# Antibody recognition of a Lactobacillus VRR-NUC domain

The starting design is an antibody Fv resting against helices, loops and a strand of a VRR-NUC domain-containing protein from Lactobacillus. All structures and binding changes here come from a computational model judging predicted interfaces, and none is measured.

Target sequence: MQKKIQLALSKHQCTVFRANVGKIRLPDGRFFSTGLPKGFSDLFGFRWTDGKVFFIEVKRADGKARAEQTTFHKMLQSHNIIHGIARTVNDALMIIDGGLVGYGY

Starting design: VH: QVQLQESGPGLVKPSETLSLTCTVSGYSITNEDKWNWIRQPFGKGLEWMGYIFYNGITNFNPSLKNRVTISRDTSKNQFSLKLSSVTAADTAVYYCARLNYKLYFDYWGQGTTVTVSS VL: DIQMTQSPSSLSASVGDRVTITCRASQDVFDVLNWYQQKPGKAPKLLIYYASDLYSGVPSRFSGSGSGTDYTFTISSLQPEDIATYFCQQSLSYPLTFGGGTKLEIK

In silico complex, binder last:
């Protein structure tokens, strides 16, 4: 679902990135940290029409937010940032085009 | 209830500029929606021409080759279409319509016929 | 640009018949596809959005299905008041595009 949402958004007058949260093992055995906090949304970007940023947490139909994701959501909520939980492409499009804050939490 | 109504001349001469206004009642055009112009040549399908967004940003159909301008007068709750250098191919029924954030056209004007003729 | 190819362009059917209209997109529209009814001399009226969702107040005999590039609109039991032209329309990418329409007549 995440790849499908990312592809649809890439066609919909916005720029979207997939966040890589965690550590990557290097060939020499060291770890590279991405620098993003636990709970960071799966997808983020900005709307071309007004430059507003958005954050999209992708969940399966029965998926629930983890504690780290809830902490991240509360931070976004406190700053009135477009964000929400998307289970379908339609969810993601509604969050972005509607400027929804905290959708699905 | 939201209502849209087109107004403007029904006859335009070739090479001149077509100018239409959509008056919106029951809803502010400065809310987060897209205000569109859509045309339908006689016996043909619908063609999206462009929109103006609540913040004044516009987006136009590239097929109209920069002949389109959409503007607004927020004090009158109106948005307007200008189509330059018209030909007979621009003869159509012109609609104004709202695209809401769920990405469908829920409110339409009744349409106004514009004929391009000498 | 996403081209919407609609078929058939015209259709005659009897009251009570099942009517099916198809819409093919030139690329995936991710179910961001709407169906409208347009009666003679009137503006289009929304029936179906997001490929399969019935708009408020629309009779349940109207339905939509499909995914990817292939979408179908169905009237389960044709009624006399369903004489109209029907259009599909995608809202995924700009320019927004419409199918060529299907003119539906009653025999």

Numbering runs sequentially along each chain rather than following an antibody scheme. Binder residues are labelled heavy or light, and unlabelled residues are the target's.

The light chain covers the helix running from Lys4 to Lys11 and the following loop at His12 and Gln13. The third heavy loop lies against another helix, from Leu93 to Gly98, while the first and second heavy loops meet Arg47, Thr49 and Asp50. Each round alters the parent sequence, meaning the best design so far.

## Round 1: heavy N55P, light D28S and light Y50T

Heavy Asn55 grazes Thr49 and Asp50, light Asp28 has no steady contact, and light Tyr50 lies against Asn90, hydrogen-bonding to its backbone. Together these substitutions are predicted to weaken the interaction greatly.

No reliable pose emerges. Proline may distort the heavy loop, or threonine may cover Asn90 poorly, but the effects cannot be separated. The parent sequence stays.

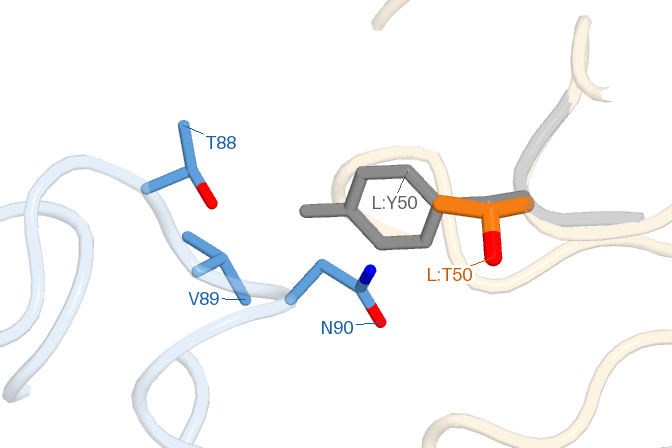
Light Y50T is overlaid on the parent pose near Thr88, Val89 and Asn90, with the old side chain gray, the new one orange and target residues blue. Each close-up shows one of several predicted models, with close polar atoms joined by dashes; a bond that most other predictions lack is treated as absent in the text.

## Round 2: heavy Y101A and light S93A

Heavy Tyr101 covers Met94, Asp97 and Gly98, and light Ser93 hydrogen-bonds to the Lys11 backbone. Against the parent sequence, this pair is predicted to underperform by a wide margin.

The model cannot place the variant confidently, and it is dropped. The alanines remove a broad ring and a hydroxyl, and either loss could matter.

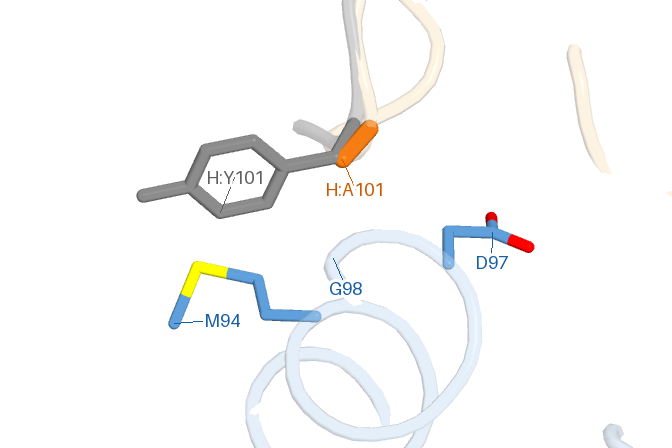
Heavy Y101A is overlaid on the parent pose beside Met94, Asp97 and Gly98.

## Round 3: heavy K102Y and light Y50S

Heavy Lys102 rests on Met94, and light Tyr50 on Asn90. The variant is expected to bind about as well as the parent sequence, which is kept.

Heavy Tyr102 still meets Met94, light Ser50 hydrogen-bonds to Asn90, and heavy Tyr101 additionally reaches Leu100. Both replacements keep their partners, which may explain the even result.

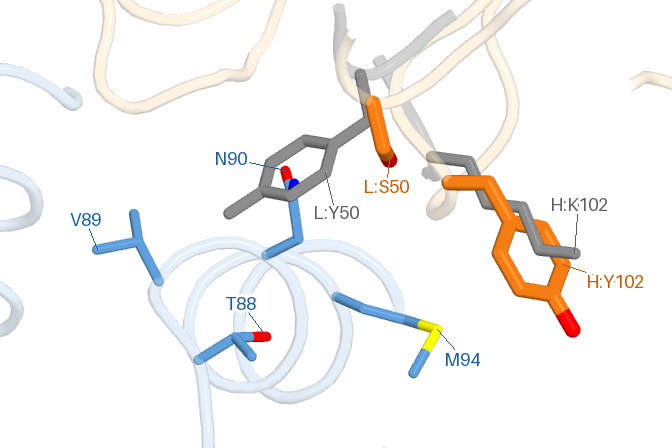
Light Y50S and heavy K102Y are shown with Thr88, Val89, Asn90 and Met94.

## Round 4: heavy E32H and N55E

Heavy Glu32 forms a salt bridge with Arg47 but sits near the similarly charged Asp50, while heavy Asn55 brushes Thr49 and Asp50. These substitutions leave the predicted interaction essentially unchanged and are not adopted.

Heavy His32 only skims Gly98, and heavy Glu55 only skims Lys52. Gln13 switches its hydrogen bond from heavy Tyr51 to heavy Asn59, and nearby packing rearranges. Losing an attraction and a repulsion together may roughly cancel.

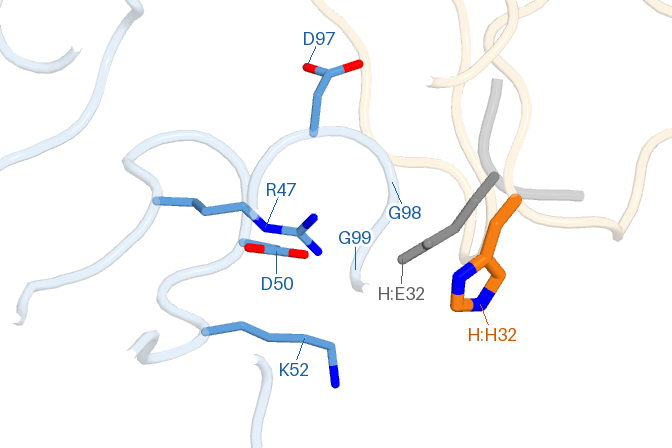
Heavy E32H is shown among Arg47, Asp50, Lys52, Asp97, Gly98 and Gly99.

## Round 5: heavy Y101V, light L92T and light Y94F

Heavy Tyr101 spans Met94, Asp97 and Gly98. Light Leu92 contacts Ala8 and Lys11 and makes a backbone hydrogen bond with His12, while light Tyr94 leans on Gln13. The set falls far below the parent sequence in the predictions and is discarded.

No dependable pose results. Valine and threonine are short and branch near the backbone, so they may not reach the surfaces their predecessors cover.

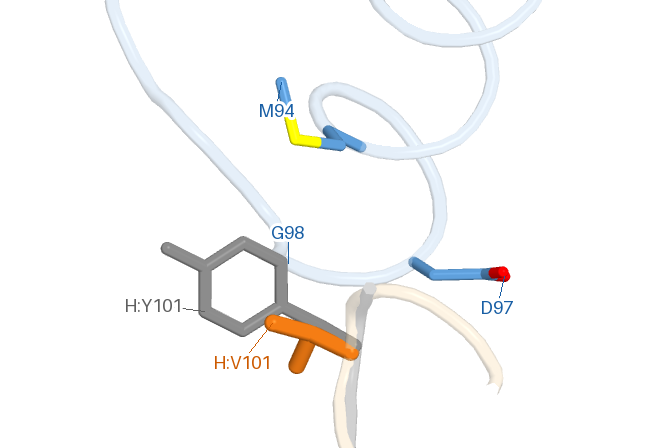
Heavy Y101V is overlaid on the parent pose near Met94, Asp97 and Gly98.

## Round 6: light F30V and Y94H

Light Phe30 spreads across Lys4, Leu7, Ala8, Lys11 and Val89, and light Tyr94 touches Gln13. Modelled binding is about the same, so the parent sequence stands.

Light Val30 keeps Lys4, Leu7 and Ala8, and light His94 makes a backbone hydrogen bond with Gln13. The pose shifts, breaking the Arg47 salt bridge and bringing heavy Lys34 and heavy Phe53 against Asp97. The new seating may compensate for the smaller side chain.

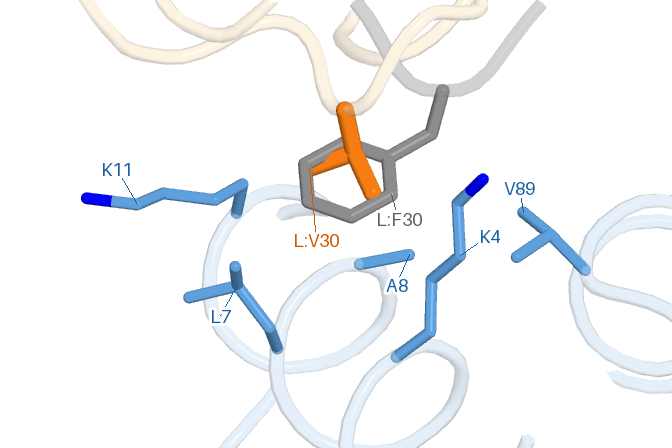
Light F30V is shown with Lys4, Leu7, Ala8, Lys11 and Val89.

## Round 7: light Y50M and Y94I

These light-chain tyrosines contact Asn90 and Gln13, respectively. Replacing them is predicted to strengthen the interaction, and the variant becomes the parent sequence.

Light Met50 lies against Asn90 without the hydrogen bond. Light Ile94 keeps Gln13 and adds a backbone hydrogen bond to it. Heavy Tyr51 loses its bond to Gln13, and heavy Glu32 no longer crowds Asp50. The new bond and reduced repulsion may both help, though neither substitution is tested alone.

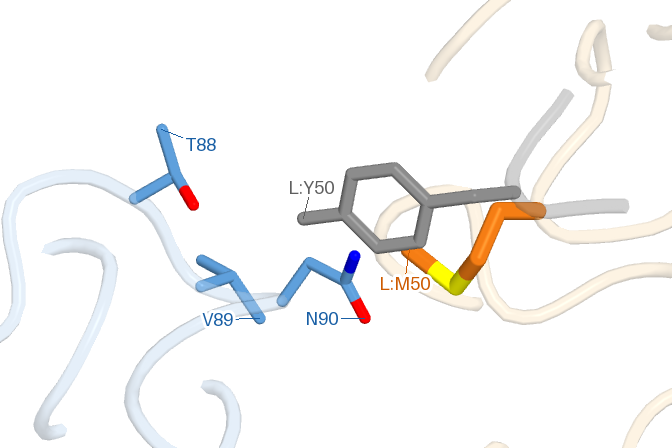
Light Y50M is shown beside Thr88, Val89 and Asn90.

## Round 8: heavy I57R, heavy Y101F and light S52K

Heavy Ile57 rests on Thr49, heavy Tyr101 covers Met94, Asp97 and Gly98, and light Ser52 has no lasting contact. This set is predicted to outperform the parent sequence and replaces it.

Heavy Phe101 holds Asp97 and Gly98, suggesting that the hydroxyl is dispensable. Heavy Arg57 only grazes Trp48 and Thr49, light Lys52 finds no steady partner, and heavy Glu32 again approaches Asp50. The contacts do not explain the gain.

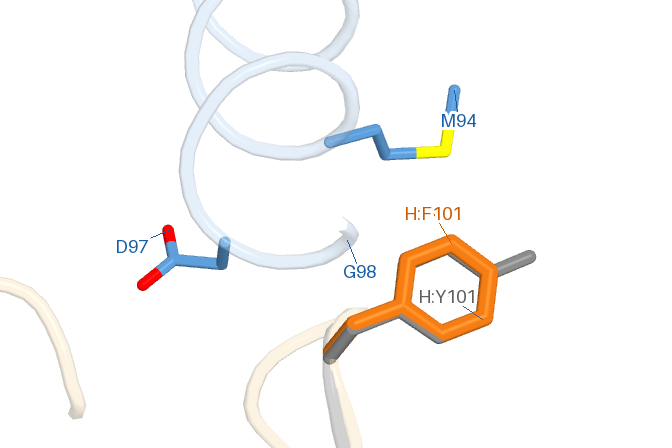
Heavy Y101F is shown against Met94, Asp97 and Gly98.

## Round 9: heavy Y54R and N59D

Heavy Tyr54 hydrogen-bonds to Asp50, and heavy Asn59 brushes Thr49. The variant is expected to bind better and is carried forward as the parent sequence.

Heavy Arg54 sits near the positive Arg47 and Lys52, normally an unfavorable arrangement, and heavy Asp59 has no steady contact. Any benefit is probably indirect. Heavy Arg57 now settles on Thr49 and hydrogen-bonds to the Trp48 backbone, while heavy Glu32 meets Gly98 and escapes Asp50.

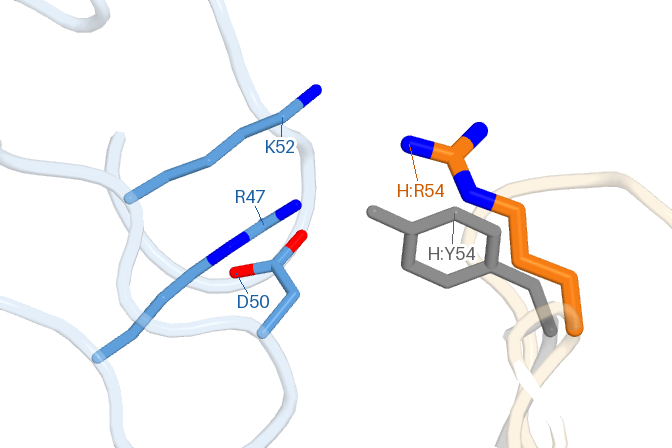
Heavy Y54R is shown with Arg47, Asp50 and Lys52.

## Round 10: heavy R54M and F101A

Heavy Arg54 neighbors Arg47 and Lys52, and heavy Phe101 now spans Met94, Asp97 and Gly98. The substitutions weaken the predicted interaction and are set aside.

Heavy Met54 skims Arg47, heavy Ala101 retains only Asp97, and light Phe30 loses Val89. The lost coverage of the helix plausibly outweighs any relief from charge repulsion.

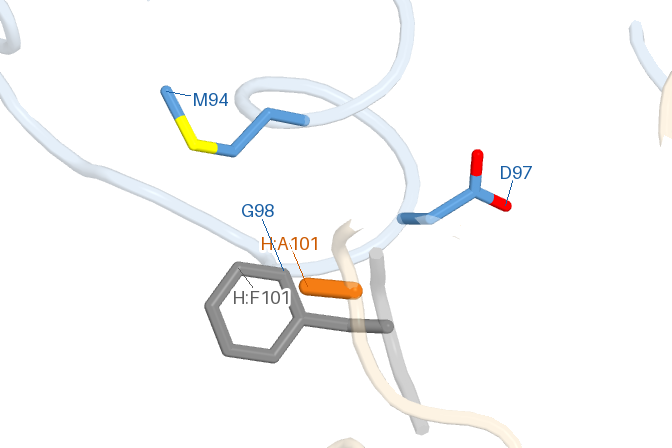
Heavy F101A is shown beside Met94, Asp97 and Gly98.

## Round 11: heavy Y51S, heavy L103F and light S91R

Heavy Tyr51 grazes Gln13 and Thr49, heavy Leu103 sits against His12 and Leu93, and light Ser91 brushes His12. The set is predicted to match the parent sequence, which remains in place.

Neither new heavy residue keeps a steady contact. Light Arg91 forms a salt bridge with Asp97, but heavy Lys34 loses its own bridge to that residue. Asp97 appears simply to exchange partners.

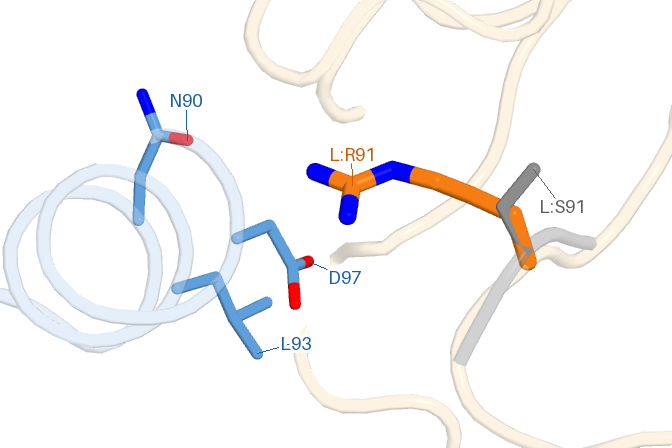
Light S91R is shown with Asn90, Leu93 and Asp97.

## Round 12: heavy N55R and light F30Y

Heavy Asn55 now hydrogen-bonds to the Thr49 backbone, and light Phe30 covers the Lys4 to Lys11 helix and Val89. The variant is predicted to bind far worse and is not kept.

Heavy Arg55 gives up that bond and puts more positive charge near Lys52. Light Tyr30 loses Val89, and light Gln27 loses its hydrogen bond to Lys11. Repulsion and a poorly accommodated hydroxyl are both possible causes.

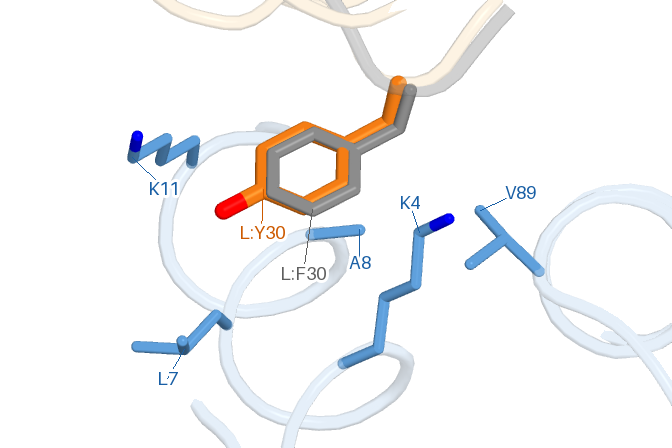
Light F30Y is shown among Lys4, Leu7, Ala8, Lys11 and Val89.

## Round 13: heavy F53V, heavy F101M and light M50H

Heavy Phe53 contacts Thr49 and Asp50, heavy Phe101 covers Met94, Asp97 and Gly98, and light Met50 meets Asn90. These substitutions make little difference to the computed interaction, so the parent sequence continues.

Heavy Val53 only skims Thr49, but heavy Met101 retains Met94 and Gly98, and light His50 retains Asn90. Light Phe30 loses Lys11. New contacts from light Asp31 to Asn90 and light Val32 to Leu93 may offset the losses.

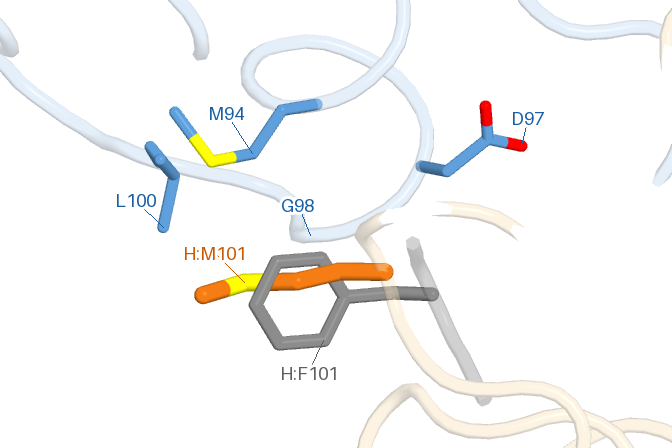
Heavy F101M is shown with Met94, Asp97, Gly98 and Leu100.

## Round 14: heavy E32H and F101R

Heavy Glu32 pairs with Arg47 and touches Gly98, while heavy Phe101 lies across Met94, Asp97 and Gly98. The pair is predicted to underperform the parent sequence badly and is dropped.

Heavy His32 has no steady partner, heavy Arg101 keeps only Gly98, and heavy Lys102 loses Met94. Because E32H is tolerated in round 4, suspicion falls on the arginine, although the parent sequence has since changed.

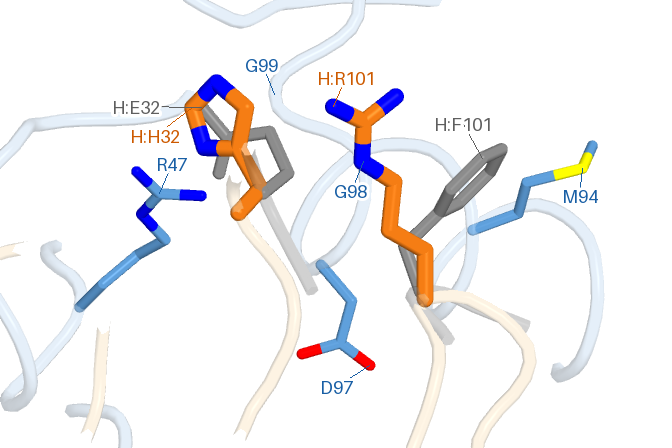
Heavy F101R and E32H are shown with Arg47, Met94, Asp97, Gly98 and Gly99.

## Round 15: heavy E32D, heavy F101M and light L92F

Heavy Glu32 contacts Arg47 and Gly98, and heavy Phe101 contacts Met94, Asp97 and Gly98. Light Leu92 rests on Lys11, with its backbone bond to His12. The variant is expected to bind far worse, leaving the parent sequence unchanged.

No trustworthy pose is found. Since F101M is tolerated in round 13, the shorter acid or the bulkier light-chain ring is the likelier cause.

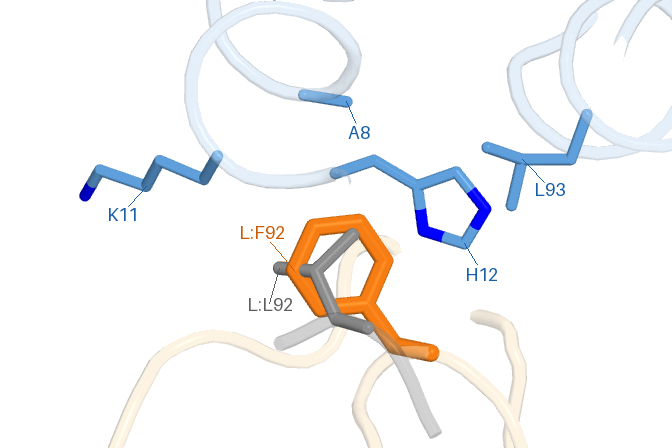
Light L92F is shown near Ala8, Lys11, His12 and Leu93.

## Round 16: heavy L103I and light L92R

Both leucines contact His12, with heavy Leu103 also meeting Leu93 and light Leu92 meeting Lys11. Replacing them is predicted to weaken the interaction severely, and the variant is discarded.

The model again finds no convincing placement. Arginine could repel Lys11, and the different branching of isoleucine could disturb the fit beside His12.

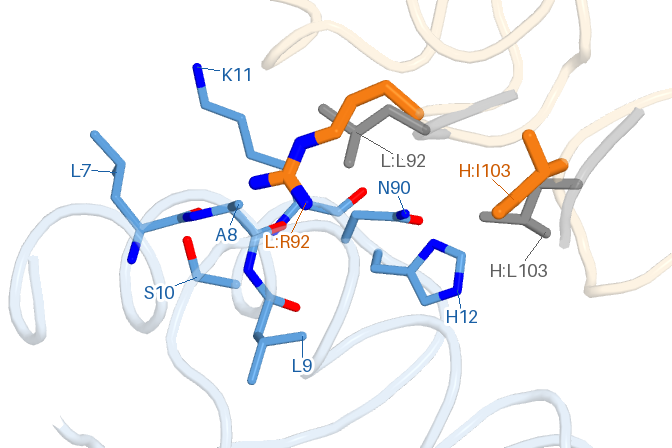
Light L92R and heavy L103I are overlaid on the parent pose, with Leu7 through His12 and Asn90 drawn.

## The resulting design

The best design is that of round 9, carrying heavy Y54R, I57R, N59D and Y101F with light Y50M, S52K and Y94I. It is predicted to bind far better than the start, through a confidently modelled interface.

Final design: VH: QVQLQESGPGLVKPSETLSLTCTVSGYSITNEDKWNWIRQPFGKGLEWMGYIFRNGRTDFNPSLKNRVTISRDTSKNQFSLKLSSVTAADTAVYYCARLNFKLYFDYWGQGTTVTVSS VL: DIQMTQSPSSLSASVGDRVTITCRASQDVFDVLNWYQQKPGKAPKLLIYMAKDLYSGVPSRFSGSGSGTDYTFTISSLQPEDIATYFCQQSLSIPLTFGGGTKLEIK

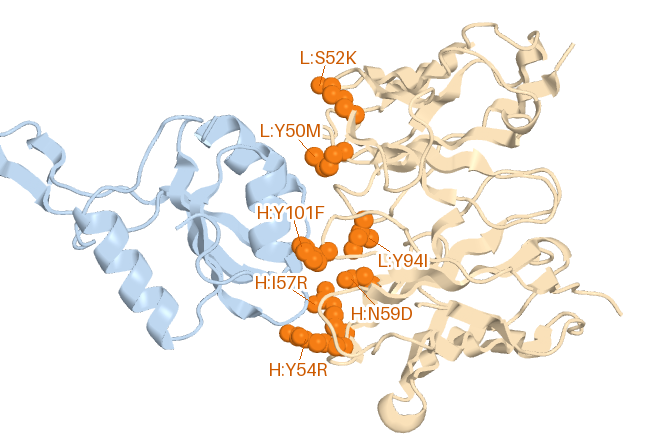
The final complex shows the target in pale blue, the binder in pale orange and side chains that differ from the start as orange spheres.

## What this target wants

The predictions favor a large, uncharged side chain at heavy 101 to cover Met94, Asp97 and Gly98. Phenylalanine appears in the best design and methionine can be tolerated, whereas alanine, valine and arginine appear only in poorer variants. They also favor leucine at light 92, beside Lys11 and His12, since every variant replacing it lacks a reliable pose. Light Phe30 covers the Lys4 to Lys11 helix, and heavy Leu103 meets His12 and Leu93, though each can be replaced in some settings. Light 50 accepts varied side chains, with methionine there and isoleucine at light 94 favored as a pair.

Around this packing, the best modelled interface pairs heavy Glu32 with Arg47 and heavy Lys34 with Asp97, while heavy Asn55 and heavy Arg57 hydrogen-bond to the Trp48 and Thr49 stretch of backbone. The predictions caution against proline or arginine at heavy 55 and tyrosine at light 30, although heavy Arg54 shows that nearby like charge can be tolerated. Every round changes several residues at once, so these preferences remain inferences from combinations.